Interviewer: The target is a Pseudomonas protein containing a phage tail assembly chaperone-like domain.

Its sequence: MNVFFCAETGGFYPGEPYGDAVGKECVELSLETYQTLMHEIEQGKEIKIVDGRPKAFNSVVRPDQLIAFERDWRDSNIRNTEWLVARHREEKDLELAPTLAVEQFSELLSYRQSLRDWPQTKSFPSAELRPIAPFWIAEQPQ

The starting nanobody, numbered sequentially along the chain: QVQLVESGGGLVQAGGSLRLSCAASGSIISKNISGWYRQAPGKQRELVAAISSSGNILYADSVKGRFTLSRDNAKNTVYLQMNSLKPEDTAVYYCNVNLPGNYWGQGTQVTVSS

Structure prediction before any mutation:
Amino acid sequence: MNVFFCAETGGFYPGEPYGDAVGKECVELSLETYQTLMHEIEQGKEIKIVDGRPKAFNSVVRPDQLIAFERDWRDSNIRNTEWLVARHREEKDLELAPTLAVEQFSELLSYRQSLRDWPQTKSFPSAELRPIAPFWIAEQPQ
Amino acid sequence: QVQLVESGGGLVQAGGSLRLSCAASGSIISKNISGWYRQAPGKQRELVAAISSSGNILYADSVKGRFTLSRDNAKNTVYLQMNSLKPEDTAVYYCNVNLPGNYWGQGTQVTVSS
């Protein structure tokens, strides 16, 4: 059985090019070459394209990537909840009945403070230990 | 309204490749954390790969080196290139955008045969 590699997709296609590889330039790999690459992937290497052909390289692990991603997560969740604070404060200033109950608004502010503190906690950057959003936030109409 | 449209799933032999696409309405892919989760029958939905607005990418340990997440901001689309597929990768794959409420696609089935 022959295996095709398509540089444009980065994929391997046993038998013939299919899916997103149809109509694109593909190179045929020997079964031996393909099996060697699959074994190297199983050993933790990653595939890069060199001169249109797949080659296996040692994977570079960057611990600081996790820290950077987790800060982005925190920033995104602060940003995406700001409108709730703004709505509540505007409703109060206009003497309207607030959409959030007093207890909900307190929970919201506590959650947002937990987000601000998140990078300084011992649990950071473990995603399993992130501050937990109040469940009702997802139900809020904008 | 945010709409997420997934495509690219299907049946594939072990060792083969598939490419999943998720197109979003509006310009939300570049501004939010987005990526892919999967759920096999009888199992919990798990993260596969996610990319932040700054371009930082995380992968589940089980897919590192085999799957590559990318995005095209001009097309408001995130892609998952899945190489060296194994039977244990069989699952429904869901596109996700991390906003309040977490937006999910309808899911696309990936089935990997021996």

Designer: Every structure and outcome here is computed rather than measured.

Interviewer: Can I to V at position 57, in the binder's CDR2, be regarded as beneficial?

Designer: No, it is predicted to be inconsequential. Neither side chain keeps a steady contact with the target, so losing a methyl group probably costs little. The starting design remains the reference, our running best.

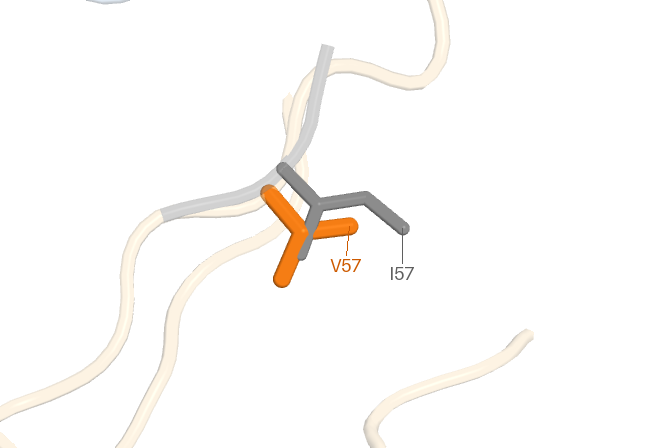
I to V at position 57, with the old side chain gray and the new one orange; target residues, blue in these close-ups, are too distant to appear. Dashes in these pictures mark polar contacts in a single prediction; the text counts only contacts that most of the models share.

Interviewer: Rate three CDR2 swaps together: A to T at position 50, I to V at 51 and N to F at 56.

Designer: Very harmful, most likely, with no reliable binding pose predicted. In the reference, A50 and N56 rest against target F69, I51 grazes it, and N56 hydrogen-bonds to target D72. Threonine may crowd F69, and phenylalanine cannot make that bond, but the effects can't be separated.

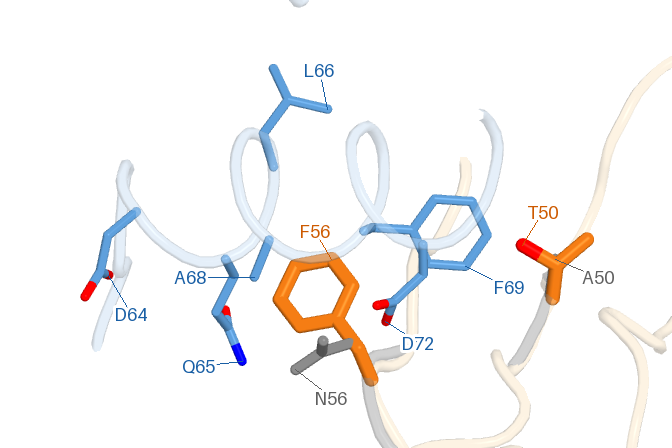
N to F at 56 and A to T at 50, overlaid on the reference pose, with target residues including F69 and D72.

Interviewer: Good or bad for binding: I to V at position 33 in CDR1, with I to L at 51 and L to F at 58 in CDR2?

Designer: Very bad, by prediction, and the model finds no convincing placement. I33 lies against target F69 and W73, L58 against target L66 and F69, and I51 at the fringe. All three stay hydrophobic, so I suspect a problem of shape.

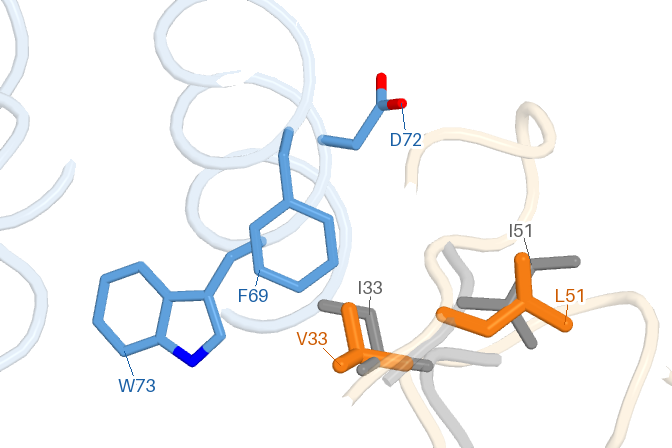
I to V at 33 and I to L at 51, with target F69, D72 and W73.

Interviewer: Assess whether this damages binding: S to T at position 54 and N to S at 56 in CDR2, plus L to M at 99 in CDR3.

Designer: It does; predicted binding suffers, and the pose becomes uncertain. S54 and N56 both hydrogen-bond to target D72, while L99 only brushes target N80. The shorter serine at 56 might lose both D72 and its contact with target F69, though any of the swaps could be responsible.

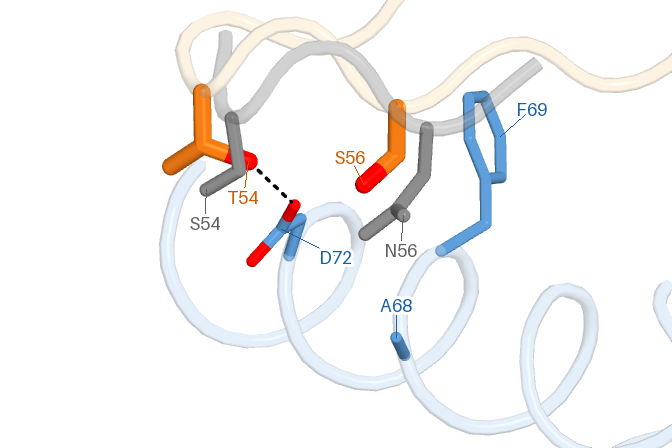
N to S at 56 and S to T at 54, with target A68, F69 and D72.

Interviewer: Would P to V at position 100, in CDR3, count as beneficial?

Designer: Yes, it is predicted to help. Proline contacts target N80; valine keeps that and also reaches target T81 and I137. Its branched hydrophobic side chain plausibly suits the threonine methyl and the isoleucine, and removing the proline ring may let the loop settle differently. This becomes the reference.

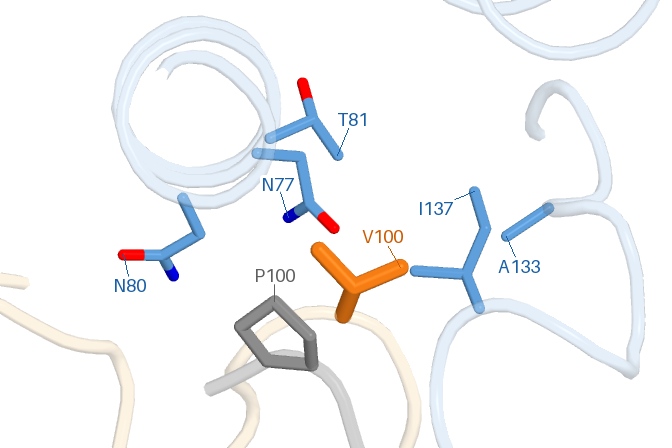
P to V at 100, with target residues including N80, T81 and I137.

Interviewer: How do you rate I to V at position 33, with S to P at 53 and N to Y at 56 in CDR2?

Designer: Beneficial, the predictions say. V33 keeps the contacts with target F69 and W73. P53 meets target D72, where serine had no steady partner. Y56 gives up the hydrogen bond to D72 but spreads across target Q65, A68 and F69, as a broad ring can along a helix.

The binder's S54 backbone also gains a bond to D72. In the framework, R19 gains one to the backbone of target T9, while S17 loses contact with target Y13. No single swap can take the credit, and all three enter the reference.

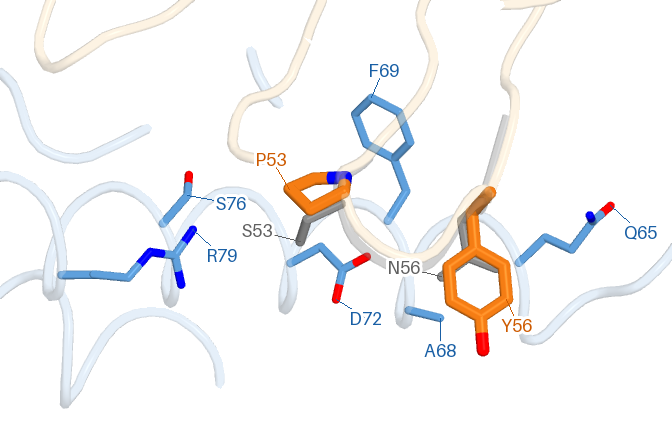
N to Y at 56 and S to P at 53, with target residues including Q65, A68, F69 and D72.

Interviewer: Is it good or bad to swap V to A at position 33, A to N at 50 and S to Y at 52, also in CDR2?

Designer: Very bad, computationally, with no dependable pose. All three original residues touch target F69, and S52 hydrogen-bonds to target D72. Alanine removes hydrophobic surface, asparagine puts a polar group beside the ring, and tyrosine may simply not fit.

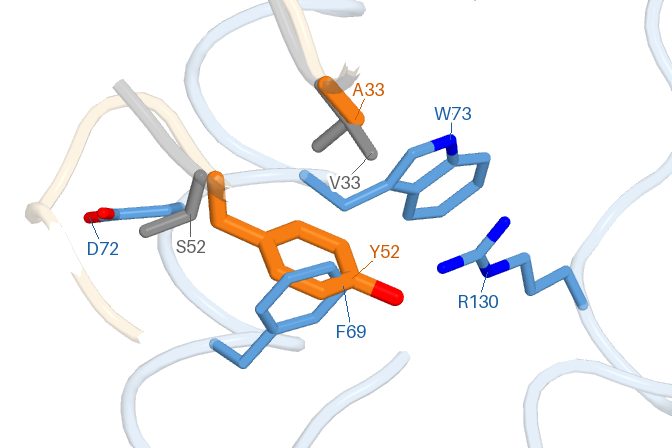
S to Y at 52 and V to A at 33, overlaid on the reference pose, with target residues including F69, D72 and W73.

Interviewer: Does binding suffer from N to G at position 32 in CDR1, L to F at 58 and V to W at 100?

Designer: It does, badly, in the prediction, and no clear pose emerges. Glycine cannot replace N32's side chain, and that residue hydrogen-bonds to target N80. Tryptophan may overfill valine's place by target T81 and I137. Phenylalanine at 58, beside target L66 and F69, now appears in two heavy losses, though never alone.

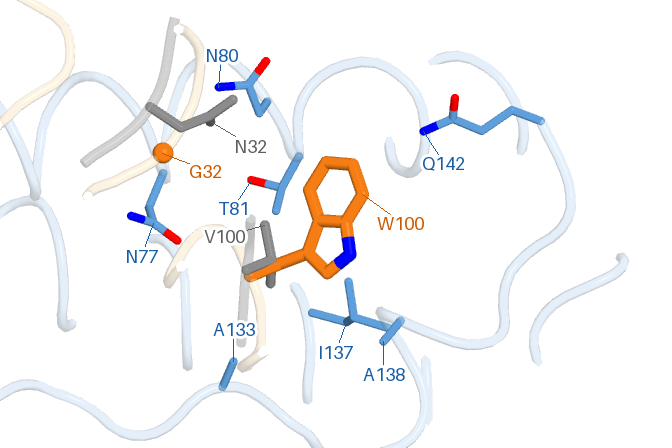
V to W at 100 and N to G at 32, with target residues including N80, T81 and I137.

Interviewer: Can S to Q at position 52, alone, be regarded as beneficial?

Designer: No, it is predicted to be strongly detrimental, leaving no trustworthy pose. Serine fits against target F69 while its hydroxyl can bond to target D72. Glutamine can donate hydrogen bonds too, so I infer that size and reach matter here as well as polarity.

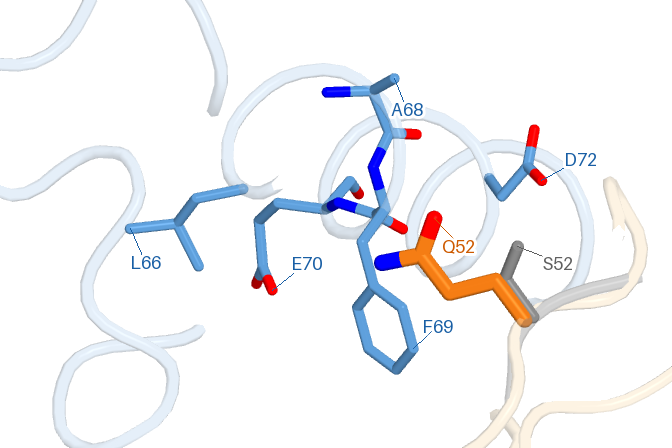
S to Q at 52, overlaid on the reference pose, with target residues including F69 and D72.

Interviewer: Rate A to M at position 50, I to P at 51 and S to N at 54.

Designer: Very harmful, most likely; the model cannot place the binder with confidence. Methionine adds bulk where alanine meets target F69. I51 hardly reaches that ring, but proline could distort its strand. Asparagine might also disturb S54's bonds to target D72. Any of these could explain it.

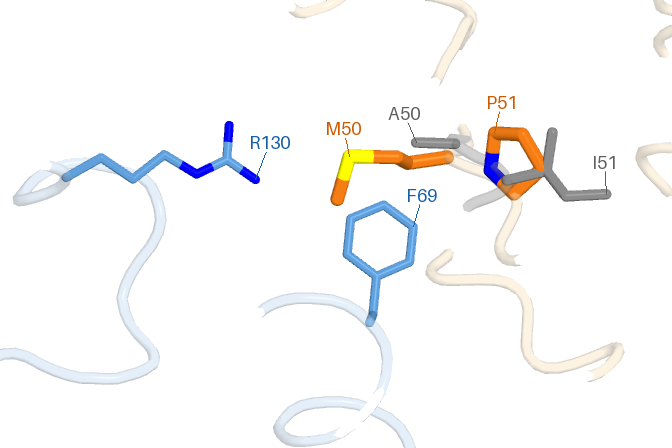
A to M at 50 and I to P at 51, overlaid on the reference pose, with target F69 and R130.

Interviewer: Good or bad: S to G at position 30, in CDR1?

Designer: Neither, as predicted. Neither residue holds a lasting target contact. The binder's R19 loses its bond to the backbone of target T9 at no apparent cost. The reference keeps serine.

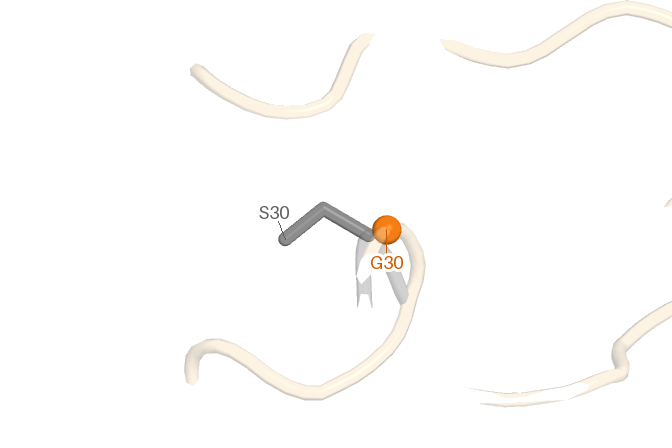
S to G at 30, with no target residue near enough to draw.

Interviewer: Assess whether A to S at position 50, S to A at 52 and Y to K at 103, in CDR3, damage binding.

Designer: They do; predicted binding suffers greatly and the pose is unresolved. The first two add a hydroxyl beside target F69 and remove the one suited to target D72. Y103 only skims target A138. Smallness alone may not suffice at 50 and 52, though the lysine could contribute.

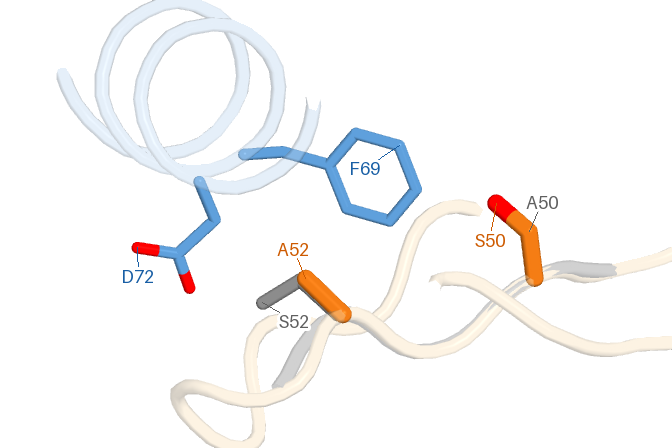
S to A at 52 and A to S at 50, overlaid on the reference pose, with target F69 and D72.

Interviewer: Is I to V at position 51 beneficial by itself?

Designer: No, its predicted effect is negligible. Both side chains just graze target F69, and the binder's S17 picks up a contact with target F12. This suggests the loss in the second step came from position 50 or 56, although the reference has changed since. Isoleucine stays.

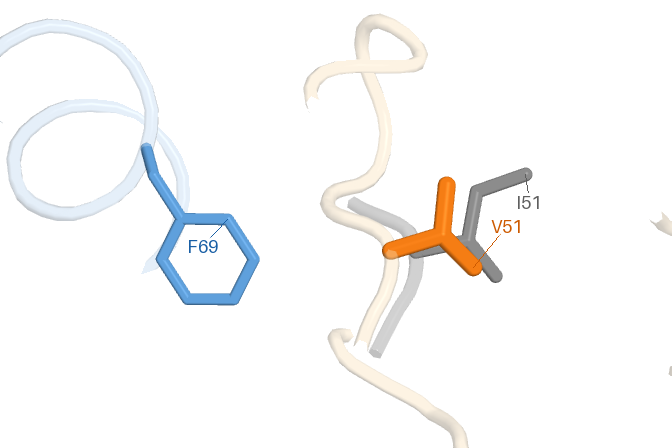
I to V at 51, with target F69.

Interviewer: Rate S to K at position 54, with L to I at 99 and G to I at 101 in CDR3.

Designer: Beneficial, most likely, going by the prediction. K54 loses serine's side-chain bond to target D72 but keeps the backbone bond and lies against that residue. Its positive charge may suit the aspartate, though no salt bridge is evident. I99 firms up a marginal contact with target N80. I101 reaches target A138, whereas glycine scarcely met target N77.

The binder's S17 regains target Y13, and R19 loses target T9. Added nonpolar contact may explain the gain, but the swaps aren't isolated. All three join the reference.

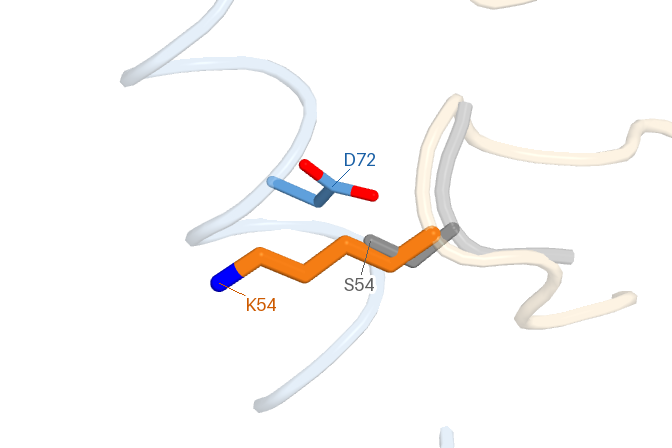
S to K at 54, with target D72.

Interviewer: Good or bad: A to L at position 50, S to I at 52 and I to P at 57?

Designer: Very bad, according to the model, which yields no credible pose. Leucine and isoleucine probably crowd target F69, and isoleucine has no hydroxyl for target D72. I57 now makes a backbone hydrogen bond to target Q65, which proline could disrupt.

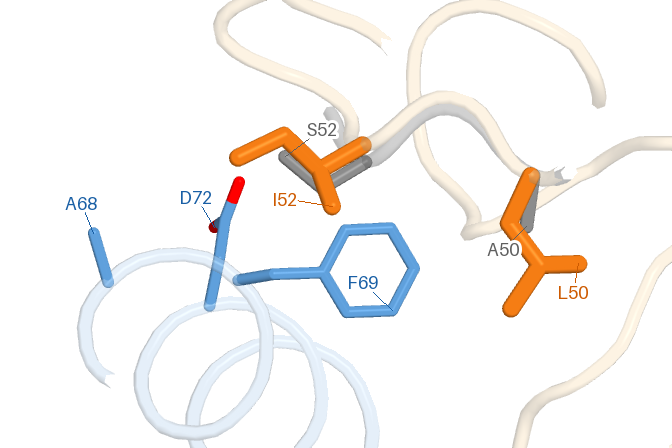
S to I at 52 and A to L at 50, overlaid on the reference pose, with target A68, F69 and D72.

Interviewer: Which design is best overall?

Designer: The one from the fourteenth step, carrying V33, P53, K54, Y56, I99, V100 and I101. It is predicted to bind far better than the start, with moderate confidence in the interface.

Its sequence: QVQLVESGGGLVQAGGSLRLSCAASGSIISKNVSGWYRQAPGKQRELVAAISPKGYILYADSVKGRFTLSRDNAKNTVYLQMNSLKPEDTAVYYCNVNIVINYWGQGTQVTVSS

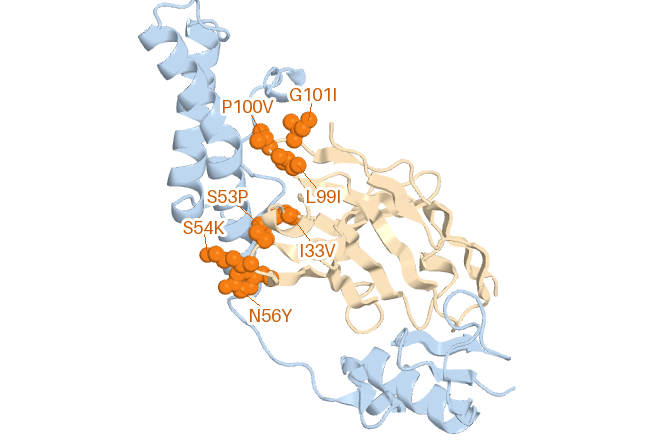
The whole final complex, with the target pale blue, the binder pale orange and the changed side chains as orange spheres.

Interviewer: What does this target want from a binder?

Designer: The predictions favor a close fit around the helix bearing target F69, D72 and W73. On the binder, that means valine or isoleucine at 33, alanine at 50, serine at 52 and leucine at 58. Proline at 53, lysine at 54 and tyrosine at 56 are favored in their combinations, with backbone bonds from 54 to target D72 and from 57 to target Q65.

In CDR3, they favor medium-sized, branched hydrophobic residues at 99 to 101, facing target N80, T81, I137 and A138; only V100 is supported by a lone swap. Binder N32 and N98 add hydrogen bonds nearby. The framework also contributes, notably through binder S17 pairing with the backbone of target F12, though no swap tests it.

Conservative swaps at 30, 51 and 57 make little predicted difference. Avoid replacing S52 or A50, since every variant doing so fares far worse, and be wary of phenylalanine at 58, tryptophan at 100 and proline at 51 or 57, each seen only alongside other swaps.